A binder for this site on Actinosynnema enoyl-CoA hydratase faces a mixed surface, where leucines, valines and a tryptophan lie among histidines and charged side chains. Covering nonpolar groups is generally favorable, but polar groups that lose their water need new partners. The candidate here is an 81-residue minibinder. Every structure and binding outcome described below is a computational prediction, not a measurement.

Target sequence: MVLTLHVLDGVAVVRADRPLECELGPLLEVLPVVASRGAGVLHGCFLPASGPREVALAPRRQVAAQRALLVRVCASLTASGIPLIAAVDGHAGGSGWELASACGSRVLAEEAVVVGLTGGRVLHGRALDARAALRTGLVDRVAPAWRVVLDAIELAAERRRLPTPSRACRTTA

Starting binder: MSIKERIEKGEIGIFETGKSPSKKKKERIFQVFAGSKALVVTFDKDANVISTKAVNLKGKPVEMDKKFIKEVIEFLKKRLK

Predicted complex (target, then binder):
């Protein structure tokens, strides 16, 4: 089972059973379909597909190819042109978190933590809990785990209903 | 039509919530979407149902067919074993 796609309240909800980083190819292929629906939710495990030891032991070319694919998928998520919400209803971190960060918005479970952040932040096993993630702007909303997907669908649907000139209306610095 | 068949046809979506980082409880939470409604089922570590919630897509309580609820719970229990 690779990816599943469900349309709920006009929102394309993409889900994987394995870490989303395991499904980068399929994810890249499904994104045009998600974009055609006008609003999307990405749901699954936002942890790295491989632990540090596995990465250290893998052929360098394989590691580089996986990294390049991750960068390409993140670029596609960022450029999707639709309301796209990461529904993070469990632990997240590392390269898995890069996928969530590439989505336009994030809903995080209040019970979850973000670990192993990169890019000049906590690198030594420190965890950022949901309250801190919300306070620092890493996530847009926090909810009990059971309603994270529901909240993500609601947020995506709300943003799809807004007039299309959102960049003209809200994003000027 | 069975729950399995409805899942295969895309009429029902089943989403297992990620694990809680701070809990020693081994609860498993499933969100089951059917049409404009969702059923949230929480199991303990022994696959006993602790809680069910029938909600709409905004998370507000709604009525849901009890036979459907029972069928979904039975389906989920099989997946937990």
């Amino acid at each position: 089972m690779v990816l599943t796609l469900h349309v709920l309240d006009g929102v394309a909800v993409v889900r994987a059973d394995r870490p989303l980083e395991c499904e980068l190819g399929p994810l890249l292929e499904v994104l045009p379909v998600v974009a055609s629906r006008g609003a999307g939710v990405l749901h699954g495990c936002f942890l790295p597909a491989s632990g540090p030891r596995e990465v250290a032991l893998a052929p360098r070319r394989q590691v580089a190819a996986q990294r390049a694919l991750l960068v390409r998928v993140c670029a596609s998520l960022t450029a999707s042109g639709i309301p796209l919400i990461a529904a993070v209803d469990g632990h997240a971190g590392g390269s898995g978190w890069e996928l969530a960060s590439a989505c336009g918005s994030r809903v995080l479970a209040e019970e979850a933590v973000v670990v192993g952040l990169t890019g000049g932040r906590v690198l030594h096993g420190r965890a950022l809990d949901a309250r801190a993630a919300l306070r620092t702007g890493l996530v847009d909303r926090v909810a009990p785990a059971w309603r994270v997907v529901l909240d993500a669908i609601e947020l995506a649907a709300e943003r799809r209903r807004l007039p299309t000139p959102s960049r003209a209306c809200r994003t000027t610095a | 039509m069975s729950i399995k068949e409805r899942i295969e046809k895309g009429e029902i979506g089943i989403f297992e919530t990620g694990k809680s980082p701070s809990k020693k409880k081994k609860e498993r939470i499933f969100q089951v979407f059917a049409g404009s409604k969702a059923l949230v089922v929480t199991f303990d570590k022994d696959a006993n149902v602790i809680s069910t919630k029938a909600v709409n897509l905004k998370g507000k309580p709604v009525e849901m067919d009890k036979k459907f609820i029972k069928e979904v719970i039975e389906f989920l229990k099989k997946r937990l074993k």

All mutations are in the binder. Each mutant is made from, and compared with, the best design so far, called the incumbent.

## F33S

What does F33S do in the binder's second strand? Predicted affinity decreases, and the starting design stays. The phenylalanine lies against the target's L8, V149, L150 and I153, whereas the serine mutant cannot be placed reliably. A small hydroxyl side chain is probably a poor cover for this hydrophobic patch.

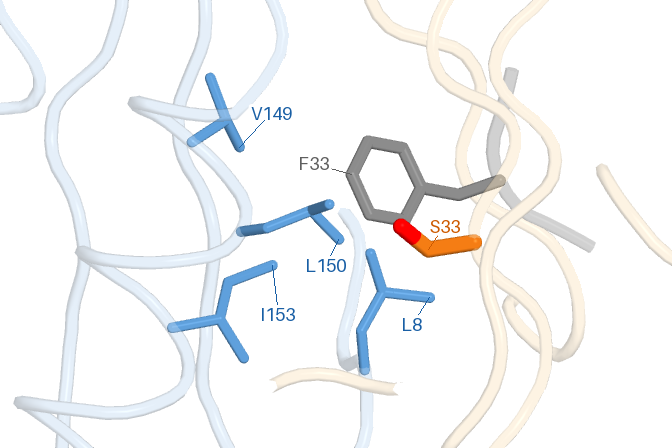
F33S is shown with target L8, V149, L150 and I153, with the old side chain gray, the new one orange and target residues blue. Only one of the repeated predictions is pictured each time, with dashes for its possible hydrogen bonds; some don't hold up in repeat predictions, and the text doesn't count them.

## I29M

How does I29M, in the same strand, fare? It ranks higher and becomes the incumbent. Isoleucine only grazes the target's W146, while methionine rests against it. The longer, flexible side chain presumably reaches the indole ring more easily.

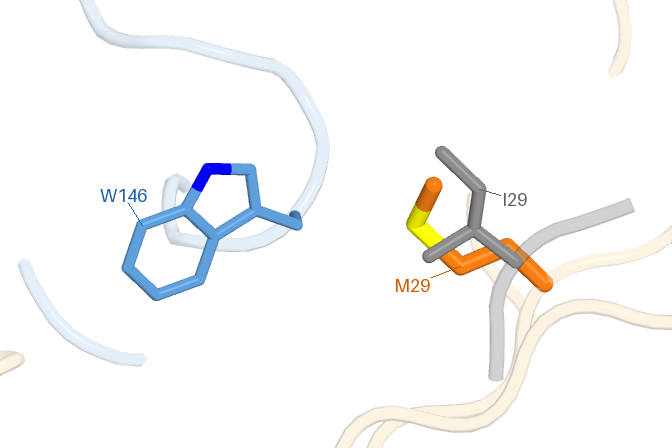
I29M is shown with target W146.

## N56W

What follows from N56W in the fourth strand? The mutant ranks lower and is dropped. Asparagine just brushes the target's L150, and with tryptophan no dependable binding mode emerges. The large ring may not fit, though there are no reliable contacts to confirm this.

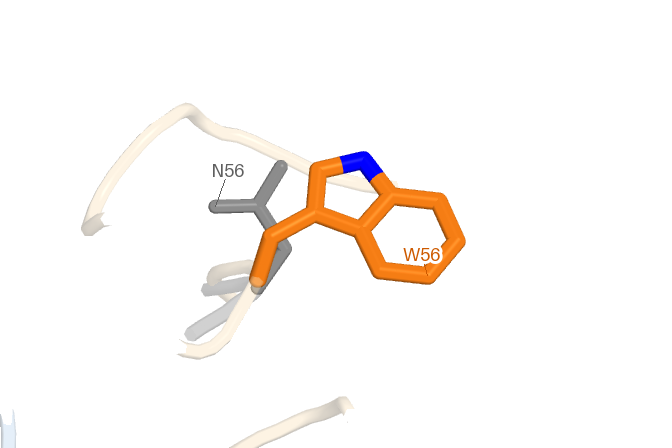
The N56W site has no target residue close enough to draw.

## G13R

What is the effect of G13R in the first strand? Predicted affinity increases, so the mutation is kept. Glycine scarcely reaches the target's H6, but arginine lies against it and forms a hydrogen bond. That may outweigh losses elsewhere, including binder F33's contacts with target V149 and I153 and binder K58's salt bridge to target E154.

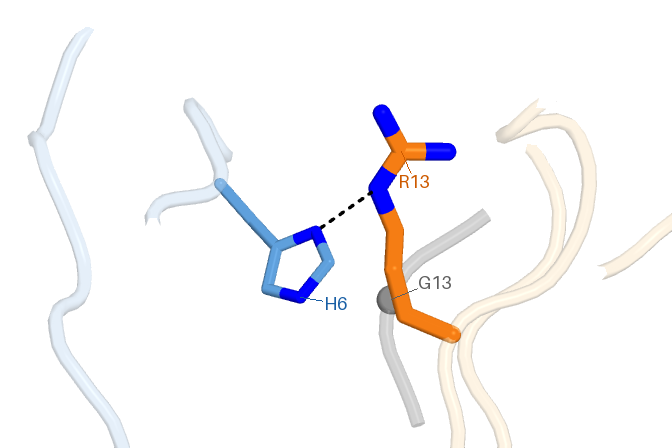
G13R is shown with target H6.

## E16M

Does E16M, farther along this strand, make a difference? The ranking is about the same, and the incumbent stays. Both residues hydrogen-bond to the target's R15 through the backbone, which likely explains why the side chain matters little.

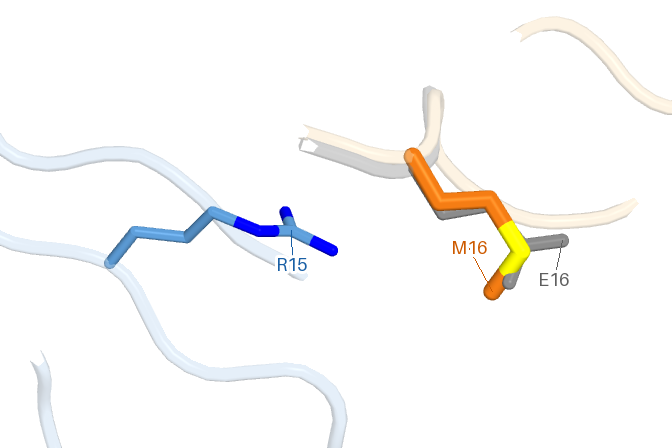
E16M is shown with target R15.

## K19G

How does the loop mutation K19G compare? It ranks higher and is carried forward. Lysine skims the target's G90 and H91, and glycine only skims D89. Elsewhere, binder F33 regains target V149, Q31 meets target W146, and R13 moves its hydrogen bond to the target's L5 backbone. Removing lysine may let the binder settle differently, but the local contacts do not explain the gain.

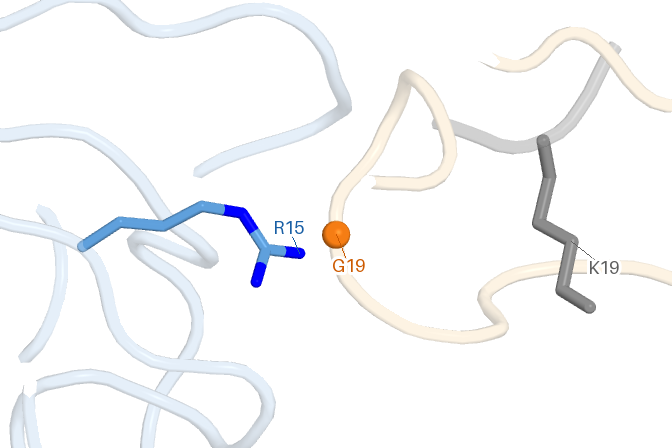
K19G is shown with target R15, the old binder overlaid on the new pose.

## R13H

What happens with R13H, back in the first strand? Predicted affinity increases greatly, making this the new incumbent. Arginine touches the target's H6 and bonds to its L5 backbone; histidine bonds to H6 and packs against both H6 and L8. The binder shifts, bringing its F15 onto target H6, L8 and V13. The compact polar ring seems to seat this strand better than either glycine or arginine.

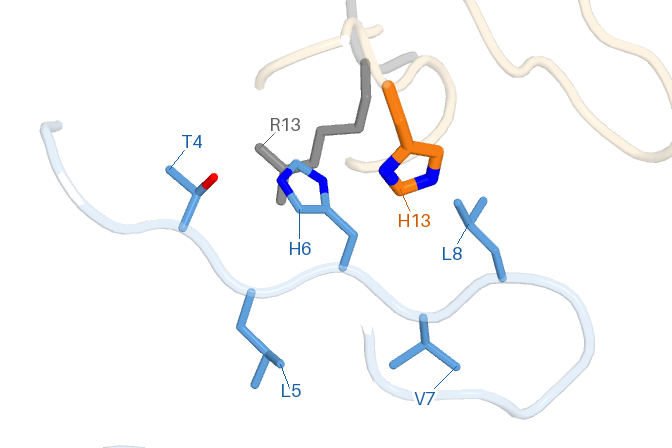
R13H is shown with target T4, L5, H6, V7 and L8.

## T17Y

Where does T17Y, in the loop after that strand, rank? Far lower, and it is discarded. Threonine rests on the target's D89. Tyrosine also reaches A109, E111 and A145, hydrogen-bonding to E111 and the D89 backbone. However, binder H13 loses target L8, and binder Q31 loses target D89 and V149. The added contacts may come at the price of a poorer overall fit.

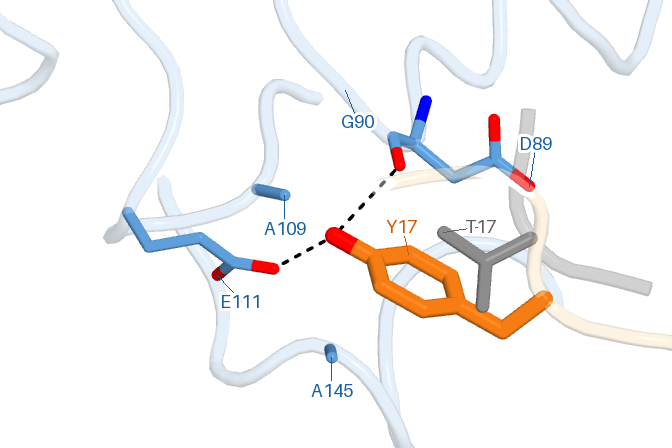
T17Y is shown with target D89, G90, A109, E111 and A145.

## P21L

What does P21L change in the same loop? Predicted affinity holds about level, so proline stays. Leucine extends proline's contact with target H91 to G90, E111 and A112. Meanwhile, binder Q31 loses its bond to target D89 and F33 leaves target I153, so gains and losses may cancel.

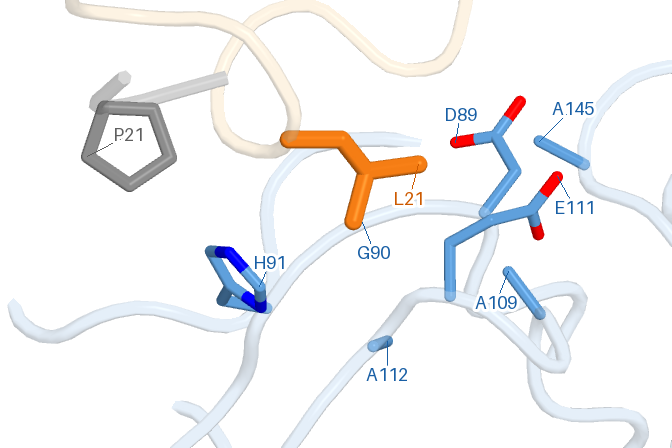
P21L is shown with target residues including G90, H91, E111 and A112, the old binder overlaid on the new pose.

## Q31N

How does Q31N perform in the second strand? It roughly ties the incumbent and is not adopted. Glutamine hydrogen-bonds to the target's D89 and touches V149, while the shorter asparagine bonds to the W146 backbone. One polar contact apparently substitutes for the other.

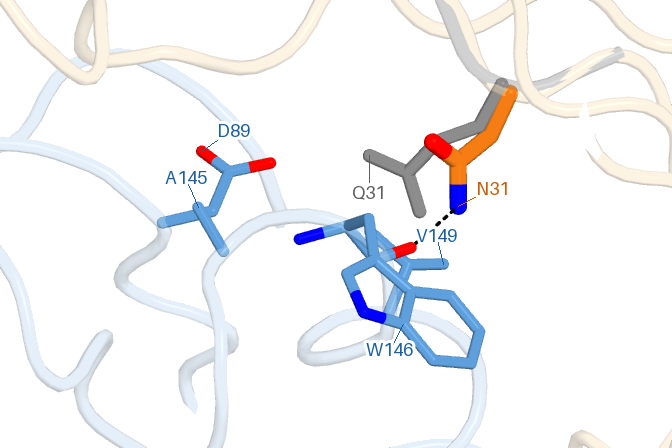
Q31N is shown with target D89, A145, W146 and V149.

## I14K

What comes of I14K in the first strand? Predicted affinity decreases, and isoleucine is retained. It makes only glancing contact with the target's R15, and lysine finds no consistent partner. The neighboring binder residues suffer: H13 loses target L8, and F15 loses target H6 and L8. A positive charge near R15 may unsettle the strand.

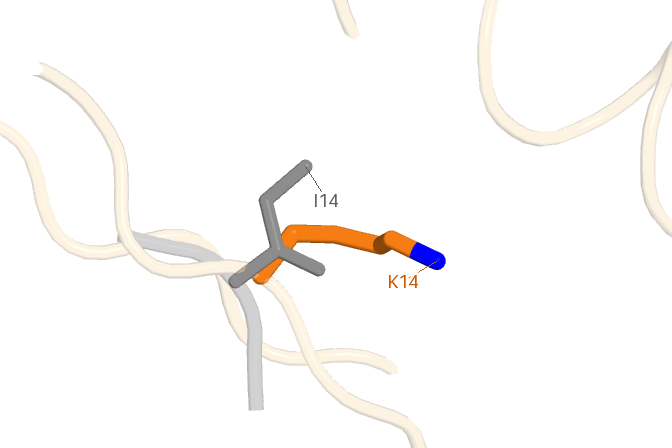
The I14K site has no target residue close enough to draw.

## K60E

Does the loop mutation K60E matter? The rank hardly moves, leaving the incumbent in place. Neither side chain makes lasting contact with the target, which is probably why reversing the charge has so little effect.

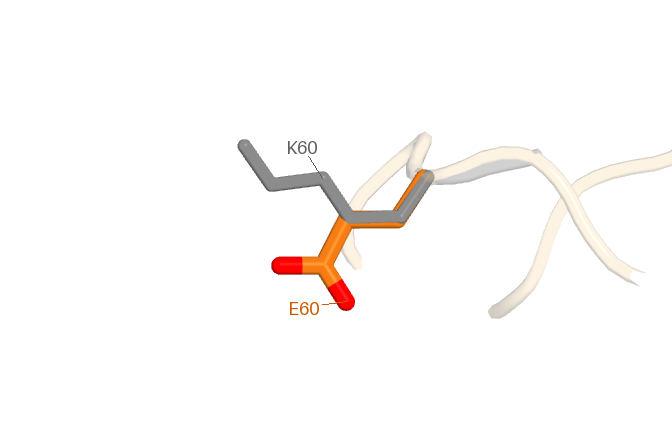
The K60E site has no target residue close enough to draw.

## Q31F

How does the second strand take Q31F? Predicted affinity decreases sharply, and the mutant is set aside. Phenylalanine keeps contact with target V149 and adds W146, but cannot make glutamine's bond to D89; binder H13 also loses target L8. Asparagine does without that bond too, so the ring's bulk or lack of polarity is the likelier cause.

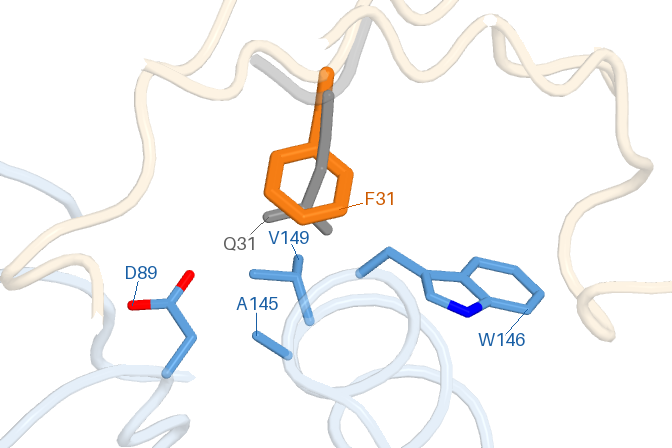
Q31F is shown with target D89, A145, W146 and V149.

## K53L

What about K53L in the fourth strand? The two designs rank about equally, so lysine remains. Both side chains lean on the target's W146, suggesting that lysine's hydrocarbon stem serves as well as leucine.

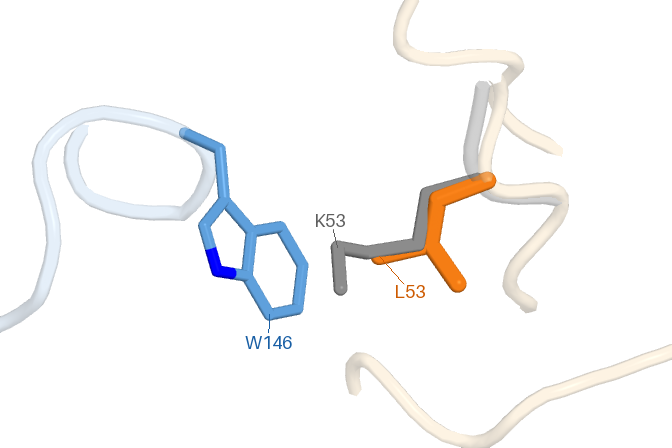
K53L is shown with target W146.

## F15Q

What does F15Q do in the first strand? It ranks much lower and is rejected. Glutamine keeps phenylalanine's contacts with target H6, R15 and H43, adding a hydrogen bond to H6, but gives up L8, V13 and V149. Binder H13 also loses target L8, and Q31 and F33 lose target V149. The new bond apparently cannot replace this hydrophobic packing.

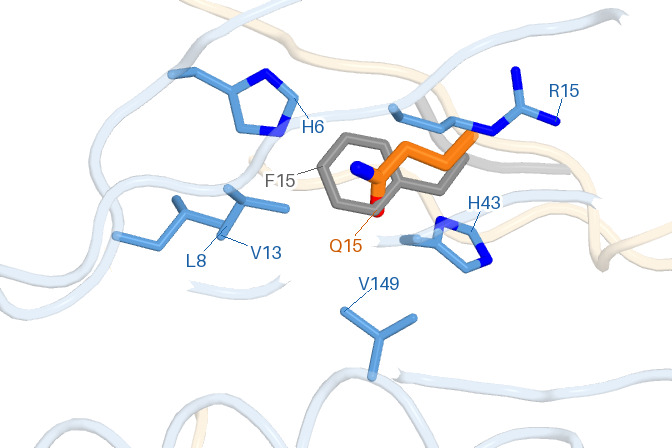
F15Q is shown with target H6, L8, V13, R15, H43 and V149.

## Q31E

How does Q31E compare in the second strand? Predicted affinity is essentially unchanged, and glutamine stays. Glutamate trades the contacts with target D89 and V149 for packing against W146, while binder T17 gains target A145. Like asparagine, it suggests that a modestly sized polar residue can manage without the D89 bond.

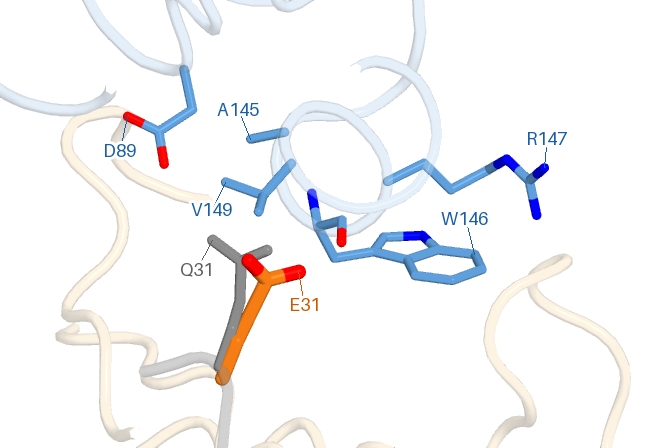
Q31E is shown with target D89, A145, W146, R147 and V149.

## G19F

What results from G19F in the loop? It ranks alongside the incumbent, which is retained. Glycine makes a backbone-to-backbone hydrogen bond with target H91; phenylalanine makes one with D89 and lies against G90, H91 and E111. Since a large ring is tolerated, glycine's advantage over lysine is unlikely to come from size alone.

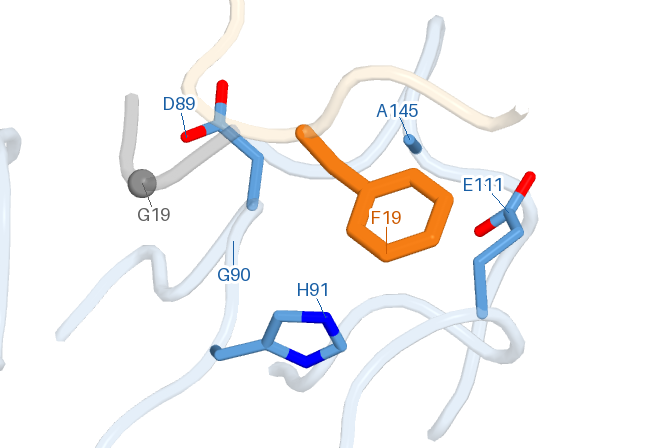
G19F is shown with target D89, G90, H91, E111 and A145, the old binder overlaid on the new pose.

## I14E

Where does I14E, in the first strand, leave the ranking? About where it was, so the mutation is not kept. Glutamate, like isoleucine, only brushes the target's R15. Its tolerance fits the idea that lysine's positive charge is the difficulty at this position.

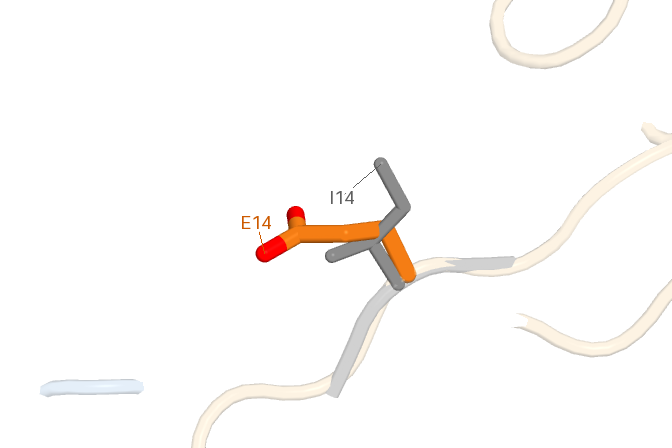
The I14E site has no target residue close enough to draw.

## What the predictions favor

The best design is G13H+K19G+I29M relative to the start. It ranks far higher than the starting binder, and its interface is predicted with confidence.

Final binder: MSIKERIEKGEIHIFETGGSPSKKKKERMFQVFAGSKALVVTFDKDANVISTKAVNLKGKPVEMDKKFIKEVIEFLKKRLK

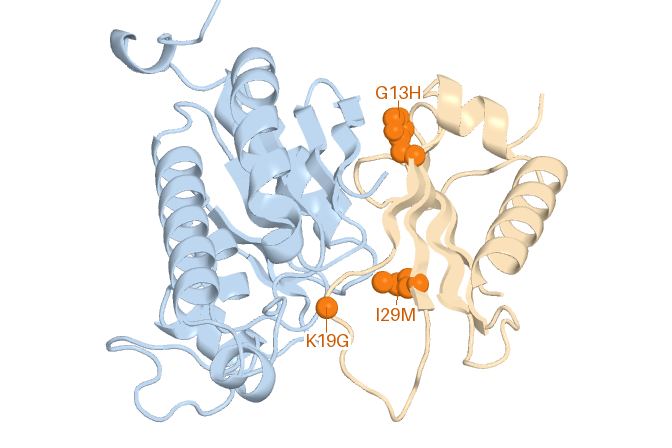
The final complex has the target in pale blue, the binder in pale orange and side chains that differ from the start as orange spheres.

The predictions favor large hydrophobic side chains at binder positions 15 and 33, where phenylalanines together cover the target's L8, V13, V149, L150 and I153. Histidine is the best residue tried at 13, bonding to target H6 while reaching L8. Target W146 suits methionine at binder position 29 and accepts lysine or leucine at 53.

Binder position 31 favors a polar side chain, whether glutamine, asparagine or glutamate. The binder's G18 and G19 grip target D89, G90 and H91 through backbone bonds, and extra side-chain contacts at 19 or 21 bring no predicted gain.

The choices to avoid are polar replacements for the binder's F15 and F33, lysine at 14 or 19, and bulky aromatic rings at 17, 31 or 56. Added contacts tend not to pay when they disturb the packing around the target's L8 and V149.